# Side-chain substitutions in a minibinder against acyl-CoA thioesterase

The target, an acyl-CoA thioesterase: MHLHQVRVYYEDTDAGGIVYYANYLKFMERARTEWLRELGFEQDTLMEQSIAFVVKHVEMHNYAPARFNQLLSIETRVVELKGASMTFQQIIKNEQGVTLVSGDIKVACVDLAVMKPKRLPRTLLGEISRVI

The starting design, an 81-residue minibinder: GLSPEDRKEVFRLFREFQLVLIEELREIGRRLSEEEADELAEEFYKRYKSKGKTSVSKEIFRRLFFFVWSILNDDDDFDNR

Predicted structure:
Amino acid sequence: MHLHQVRVYYEDTDAGGIVYYANYLKFMERARTEWLRELGFEQDTLMEQSIAFVVKHVEMHNYAPARFNQLLSIETRVVELKGASMTFQQIIKNEQGVTLVSGDIKVACVDLAVMKPKRLPRTLLGEISRVI
Amino acid sequence: GLSPEDRKEVFRLFREFQLVLIEELREIGRRLSEEEADELAEEFYKRYKSKGKTSVSKEIFRRLFFFVWSILNDDDDFDNR
Repeated sequence: MHLHQVRVYYEDTDAGGIVYYANYLKFMERARTEWLRELGFEQDTLMEQSIAFVVKHVEMHNYAPARFNQLLSIETRVVELKGASMTFQQIIKNEQGVTLVSGDIKVACVDLAVMKPKRLPRTLLGEISRVI
Repeated sequence: GLSPEDRKEVFRLFREFQLVLIEELREIGRRLSEEEADELAEEFYKRYKSKGKTSVSKEIFRRLFFFVWSILNDDDDFDNR
């Protein structure tokens, strides 16, 4: 399970200080980026190999709002691993440990240079299998 | 294939607009027809072009848009492709 922290800034919120839906997706995407980095998969290197992860499916549940200046914790786990896709469970909590948002996010591995599906690299599958 | 510069731009573009597309599709709350998807692609291109956020051709932009859109709307098992 991976943990990533994000401070909510004014730019992340509406006029009432509540985080926009799209910004939860941005926070979760950053968390997945850092999770890959810890496994040894830098975004620059993935780009050079024409590997990208396109979101295929999102199921989000908003239980309570995140607000300006809160420090959020994004928990990330892989809950399903296939040959060309993987599914993450990501949970956003406030400083009190209260779950604010949960998401099940399926990403597809693609060759972005030719815009076609691509199998997950064998080394990445190996690393993910060790932490599931 | 894409030039090295176009590859970088495509990679940068897809990271940004896929999340915006997901949000807009969620707000609509139904499947778009092909015509509606084409209109949305045109709107996205104009939005990103007018803000100076893309240097790729309209053709490359639209190809990327419909690639991402097809993945979001594909009910079939992606792993069998």

The target site combined a helical region around Tyr21, Leu25 and Met47, a strand running through Ala52 to Val58, and a stretch from Val110 to Pro117. The binder laid its first helix across the helical region and strand, set its third helix against target Val54, Lys56 and Met115, and reached target Lys82 to Ser85 with its terminal loop.

All structures were predicted, and every judgement of binding was computed from them rather than measured. Each round modified the best design so far, called the baseline, and substitutions always refer to the binder.

## 1. Positions 14 and 26

Changing Phe14 to Leu and Arg26 to His raised predicted affinity. In the first helix, Leu14 kept the phenylalanine's contacts with target Val54 and Leu112 but gave up Ala52 and Phe53, while His26, like the arginine, rested on target Tyr21. Leucine may fit that aliphatic surface more comfortably, although neither substitution was tested alone. Both entered the baseline.

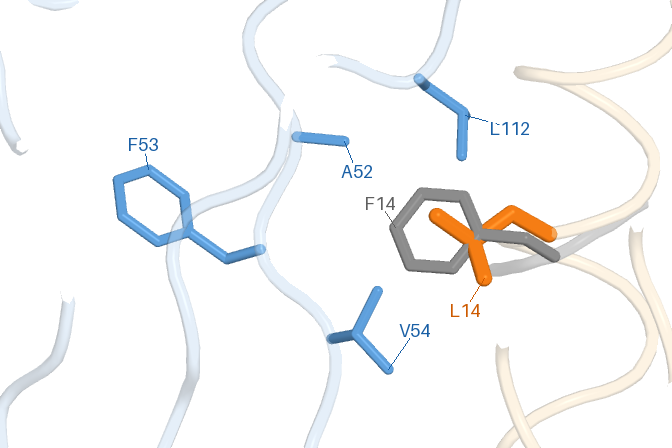
Phe14 to Leu beside target Ala52, Phe53, Val54 and Leu112, with the old side chain gray, the new one orange and target residues blue. In every panel, a dashed line is a polar contact in that particular model; only those that persist from model to model count as bonds in the text.

## 2. Positions 74 and 81

Asp74 to Asn with Arg81 to Gln left predicted affinity about the same, and the baseline stood. Loop residue 74 still hydrogen-bonded to target Lys56 through its backbone, which requires no side-chain charge. Residue 81 only grazed target Pro117 in either form.

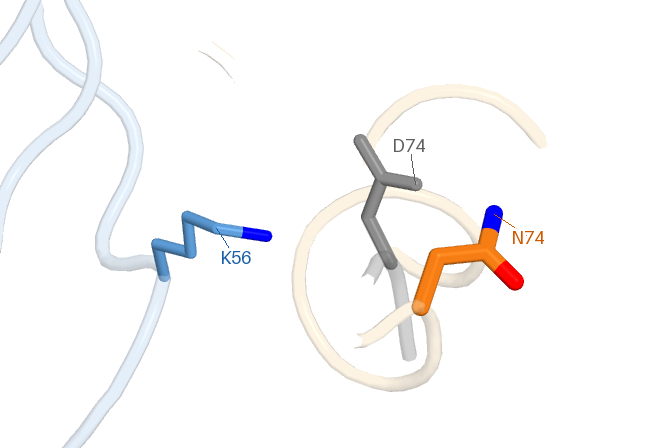
Asp74 to Asn beside target Lys56.

## 3. Positions 2 and 67

Predicted affinity was lower with Leu2 to Phe and Phe67 to Asn, so neither was kept. Residue 2 still lay on target Ala113. In the third helix, Phe67 had spanned target Val110, Leu112, Met115 and Lys116, whereas the small, polar asparagine reached only Met115. Uncovering this largely nonpolar patch was the likelier cost.

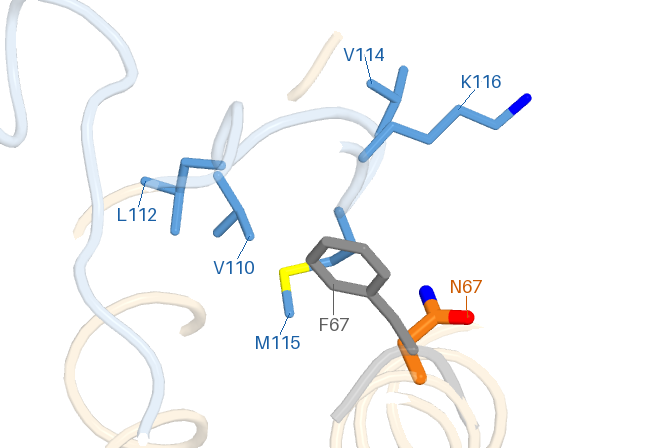
Phe67 to Asn beside target Val110, Leu112, Met115 and Lys116.

## 4. Positions 11 and 67

Phe11 to Trp and Phe67 to Val lowered predicted affinity and were discarded. In the first helix, the larger Trp11 kept target Met47 and Leu112 but traded Ser50, Ile51 and Ala52 for Gln43. Val67, although hydrophobic, touched only target Met115. Either loss of packing could have contributed.

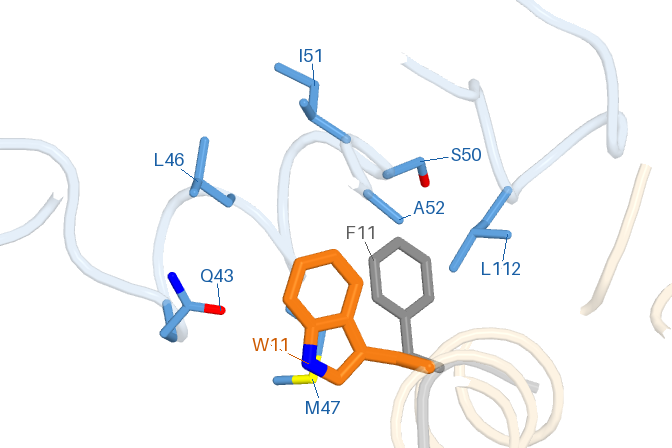
Phe11 to Trp among target Gln43, Met47, Ser50, Ile51, Ala52 and Leu112.

## 5. Positions 60 and 81

With Ile60 to Val and Arg81 to Gln, predicted affinity was essentially unchanged, as was the baseline. Residue 60, in the third helix, only brushed target Met115 before and after. Gln81 settled against target Pro117 without evident benefit, suggesting that both positions were peripheral.

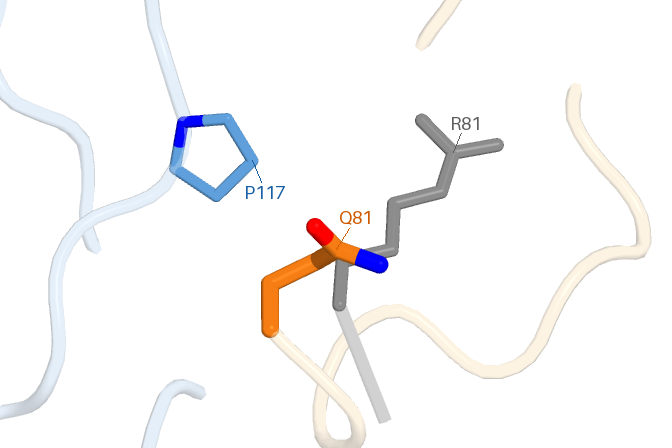
Arg81 to Gln beside target Pro117.

## 6. Positions 63 and 72

Arg63 to Tyr and Leu72 to Ala gave much lower predicted affinity and were rejected. Both lay in the third helix. Tyr63 still contacted target Met115, but Ala72 scarcely reached Lys56, on which the leucine had rested. Binder Leu2 and Val10 also lost their contacts with target Ala113 and Leu112. Either the shortened side chain or the added ring may have unsettled the helices.

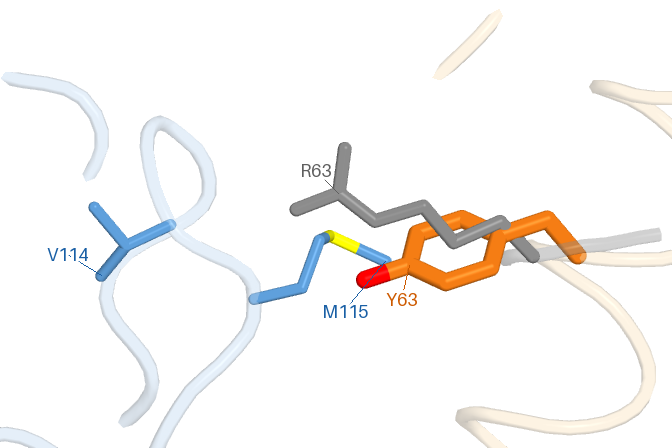
Arg63 to Tyr beside target Val114 and Met115.

## 7. Positions 19 and 63

Leu19 to Tyr with Arg63 to Ser made little difference to predicted affinity, and neither was adopted. In the first helix, Tyr19 retained target Leu25 and Lys26, added Glu29 and Val55, and hydrogen-bonded to Arg32. Ser63 still met target Met115. The extra contacts brought no net gain, unless the serine offset it.

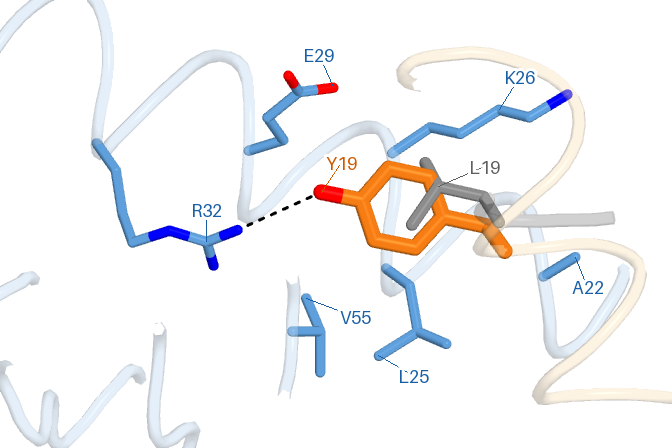
Leu19 to Tyr among target Leu25, Lys26, Glu29, Arg32 and Val55.

## 8. Positions 63 and 79

Predicted affinity held steady with Arg63 to Val and Asp79 to Ile, leaving the baseline in place. Val63 maintained the contact with target Met115. In the terminal loop, Asp79 had hydrogen-bonded to target Ala84 and Ser85, whereas isoleucine made no lasting contact. Those bonds apparently contributed little, perhaps because exposed polar groups bond about as well to water.

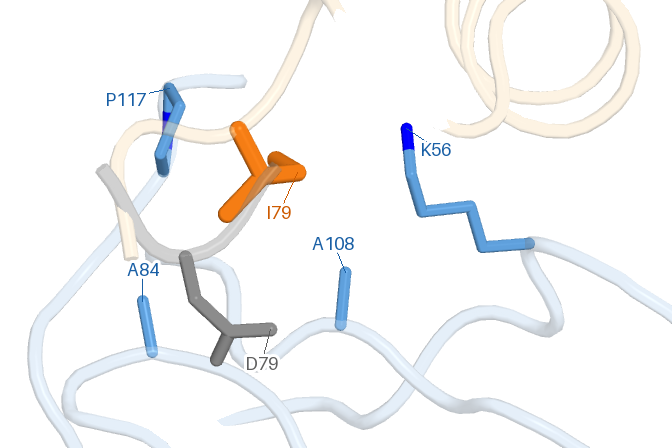
Asp79 to Ile, with the old binder laid onto the new pose, near target Lys56, Ala84, Ala108 and Pro117.

## 9. Positions 74 and 79

Asp74 to Trp and Asp79 to Gly reduced predicted affinity and were dropped. Trp74 kept the backbone bond to target Lys56 and spread over Ala84, Ala108 and Pro117, while binder Phe78 lost Lys56 and Ala108. Gly79 made only a backbone bond to target Gly83. Since losing Asp79 had been tolerated in round 8, displacement of Phe78 or added flexibility from glycine were plausible causes.

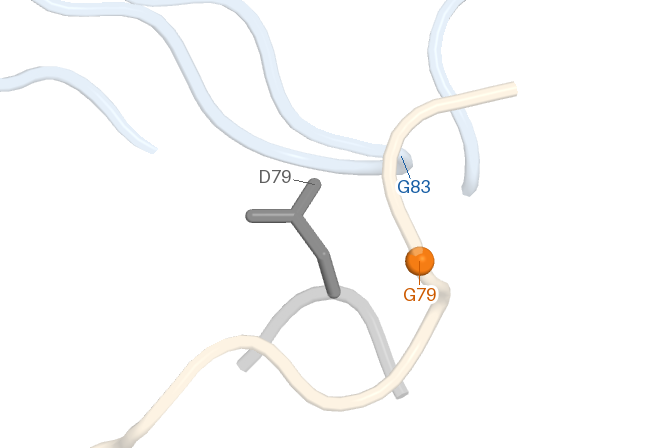
Asp79 to Gly beside target Gly83, with the old binder laid onto the new pose.

## 10. Positions 11 and 74

The combination of Phe11 to Leu and Asp74 to Gln had lower predicted affinity and was set aside. Leu11 kept target Met47 and Leu112 but no longer reached Ser50, Ile51 or Ala52. Gln74 hydrogen-bonded to target Lys56, though no longer through its backbone. The two effects could not be separated.

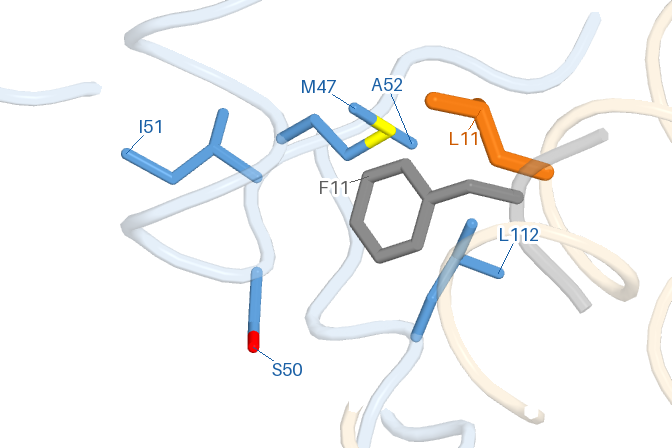
Phe11 to Leu among target Met47, Ser50, Ile51, Ala52 and Leu112.

## 11. Positions 64 and 67

Leu64 to Tyr with Phe67 to Leu sent predicted affinity sharply lower, and the baseline was retained. In the third helix, Tyr64 only skimmed target Met115, against which the leucine had packed. Leu67 held Met115 but lost Val110, Leu112 and Lys116. Hydrophobicity alone seemed insufficient to replace the broad, flat ring.

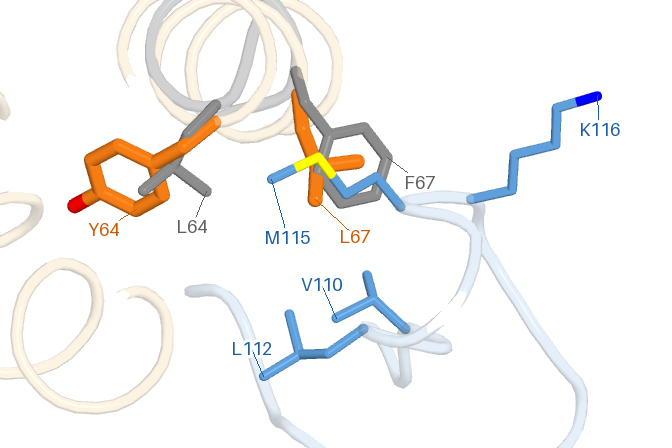
Phe67 to Leu and Leu64 to Tyr beside target Val110, Leu112, Met115 and Lys116.

## 12. Positions 11 and 71

Predicted affinity fell with Phe11 to Leu and Ile71 to Leu, and neither was carried forward. Leu11 again lost target Ser50 to Ala52. Leu71, in the third helix, stayed on target Val54 but exchanged packing on Lys56 for a backbone bond, and binder Phe67 lost target Leu112. Leu11 was common to this decline and that of round 10, which made it a suspect without isolating it.

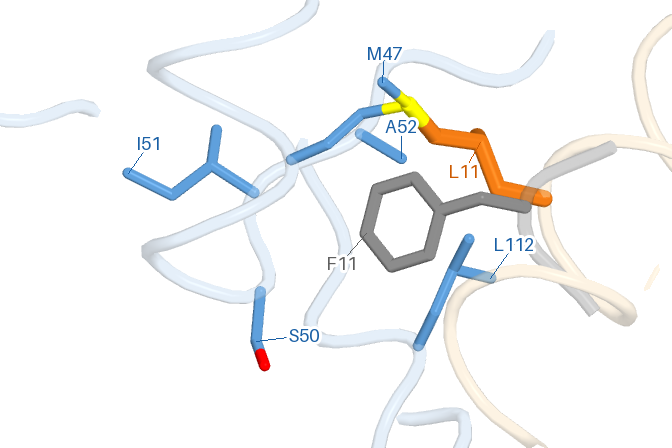
Phe11 to Leu beside target Met47, Ser50, Ile51, Ala52 and Leu112.

## 13. Positions 14 and 67

Leu14 to Tyr and Phe67 to Glu produced far lower predicted affinity and were rejected. Tyr14 touched the same target residues as leucine, Val54 and Leu112, while Glu67 retained only Met115. A carboxylate in place of a ring probably both stripped packing and brought charge against a nonpolar surface.

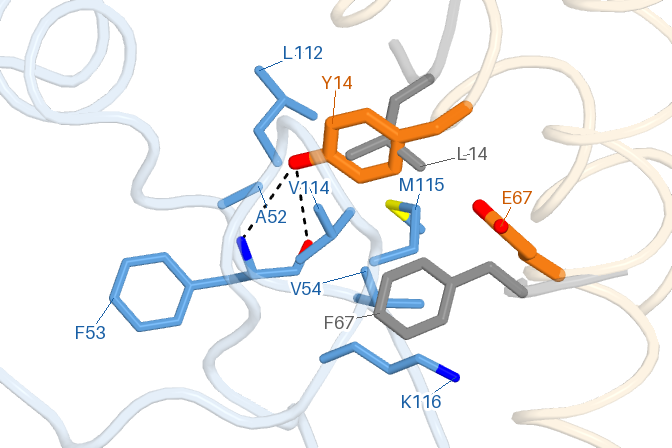
Leu14 to Tyr and Phe67 to Glu near target Val54, Val110, Leu112, Met115 and Lys116.

## 14. Positions 19 and 23

Predicted affinity was higher with Leu19 to Ile and Glu23 to Asp. Both first-helix residues kept their target partners, Leu25 and Lys26 for Ile19 and Ala22 for Asp23. The contacts therefore did not explain the gain, which could not be assigned to either substitution. This design became the baseline.

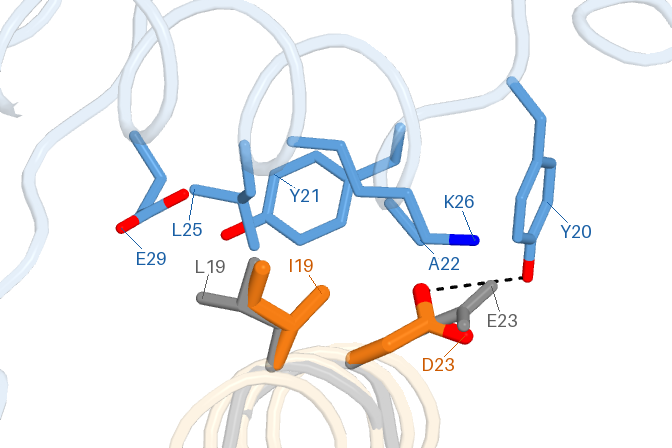
Leu19 to Ile and Glu23 to Asp beside target Tyr21, Ala22, Leu25 and Lys26.

## 15. Positions 72 and 81

Leu72 to Ile and Arg81 to Gln scarcely moved predicted affinity and were not retained. Ile72 sat more loosely on target Val55 and Lys56 than leucine had, and residue 81 had no stable partner in either form. Close packing by residue 72 thus appeared dispensable, so that contact alone probably did not explain round 6.

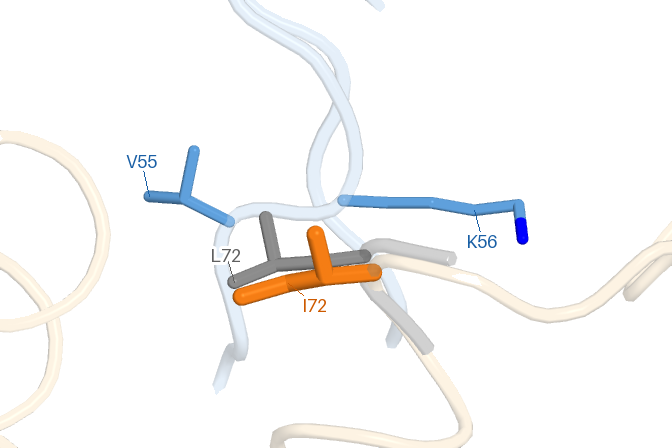
Leu72 to Ile beside target Val55 and Lys56.

## 16. Positions 72 and 78

After Leu72 to Phe and Phe78 to Tyr, predicted affinity was comparable and the baseline stayed. Phe72 kept target Val55 but lost Lys56. In the terminal loop, Tyr78 preserved the ring's contacts with target Lys56, Ala108 and Pro117, adding Ala84 and a hydrogen bond to the Cys109 backbone. The site accommodated a hydroxyl without a net gain for the pair.

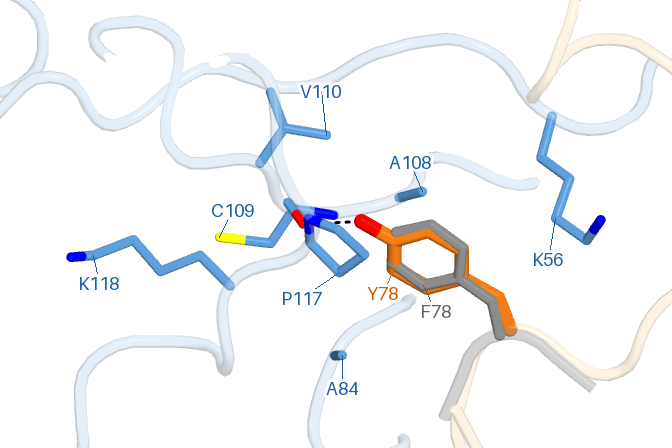
Phe78 to Tyr among target Lys56, Ala84, Ala108, Cys109 and Pro117.

## 17. Positions 23 and 67

Asp23 to Glu with Phe67 to Lys lowered predicted affinity, so both were discarded. The restored Glu23 made only glancing contact with target Tyr21 and Ala22. Lys67 lay on target Met115 and bonded to its backbone, but lost Val110 and Lys116. A hydrogen bond seemed a poor exchange for the ring, although the reversion at 23 may have shared the cost.

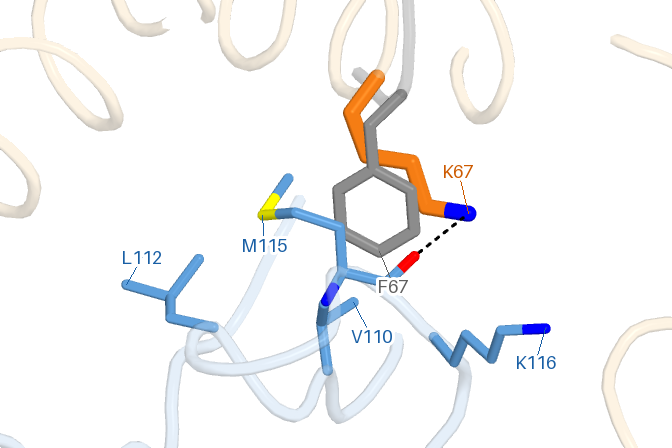
Phe67 to Lys beside target Val110, Leu112, Met115 and Lys116.

## 18. Positions 11 and 22

Phe11 to Asn and Ile22 to Leu left predicted affinity roughly level, and the baseline was unaltered. Leu22, in the first helix, covered target Leu25, Val55 and Val58 as isoleucine had. Asn11 kept target Met47 and Leu112 but lost Ala52, much as leucine had. The contacts did not explain the different outcome, which argued against a strict need for a ring at 11.

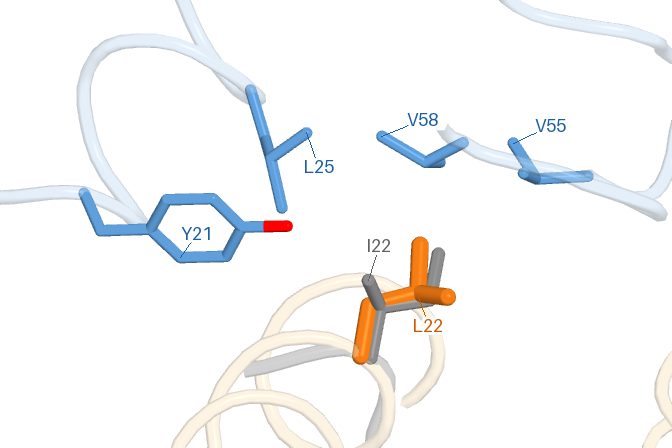
Ile22 to Leu among target Tyr21, Leu25, Val55 and Val58.

## 19. Positions 67 and 77

Predicted affinity was much lower with Phe67 to Ile and Asp77 to Asn, and neither was kept. Ile67 reached only target Met115. Loop residue 77 moved from the fringe of target Lys82 to hydrogen-bond with Lys56 and His57, while binder Asp74 exchanged its backbone bond to Lys56 for a salt bridge. The new polar contacts apparently could not offset the lost ring, though the loop rearrangement may itself have been costly.

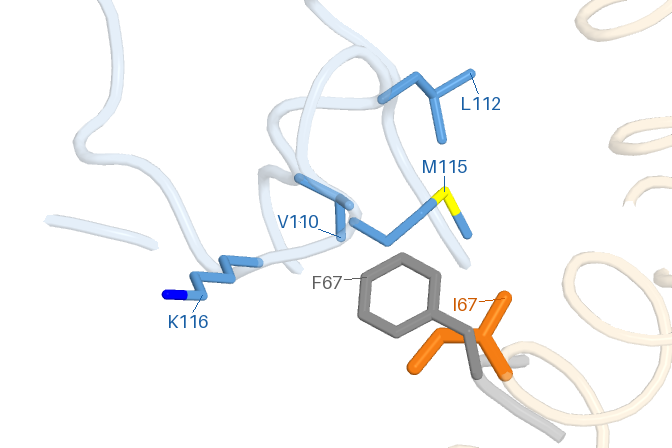
Phe67 to Ile beside target Val110, Leu112, Met115 and Lys116.

## The resulting design and the target's preferences

The best design came from round 14 and carried Phe14 to Leu, Leu19 to Ile, Glu23 to Asp and Arg26 to His. Its interface was confidently modelled, and its predicted affinity was higher than that of the starting design.

Its sequence: GLSPEDRKEVFRLLREFQIVLIDELHEIGRRLSEEEADELAEEFYKRYKSKGKTSVSKEIFRRLFFFVWSILNDDDDFDNR

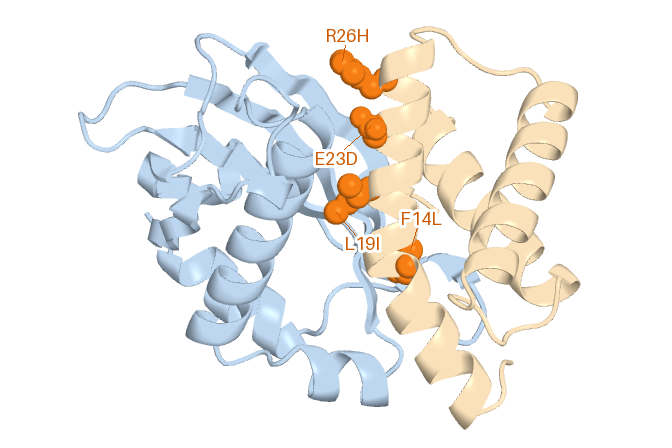
The final complex, with the target pale blue, the binder pale orange and side chains that differ from the start as orange spheres.

The predictions most consistently favored phenylalanine at binder position 67, covering target Val110, Met115 and Lys116. Every replacement, whether aliphatic, polar or charged, shrank that coverage and accompanied lower predicted affinity, although each had a partner substitution and no other aromatic residue was tried.

Along the first helix, the predictions favored Leu14 against target Val54 and Leu112 together with His26 on Tyr21, and Ile19 against Leu25 and Lys26 together with Asp23 on Ala22. Isoleucine or leucine at 22 suited target Leu25, Val55 and Val58, and phenylalanine remained the best-supported choice at 11 despite the tolerated asparagine. Binder Arg15 formed a salt bridge with target Glu29 and Gln18 bonded to the strand's backbone, but neither was varied.

Elsewhere, the favored designs kept Leu64 on target Met115, Ile71 on Val54 and Lys56, a sizeable hydrophobic residue at 72 and an aromatic ring at 78. Binder positions 60, 63, 79 and 81 tolerated some change, and extra hydrogen bonds gave no clear predicted advantage. The predictions argued chiefly against giving up the ring at 67 and, more tentatively, against leucine at 11, Tyr63 paired with Ala72, and Trp74 paired with Gly79.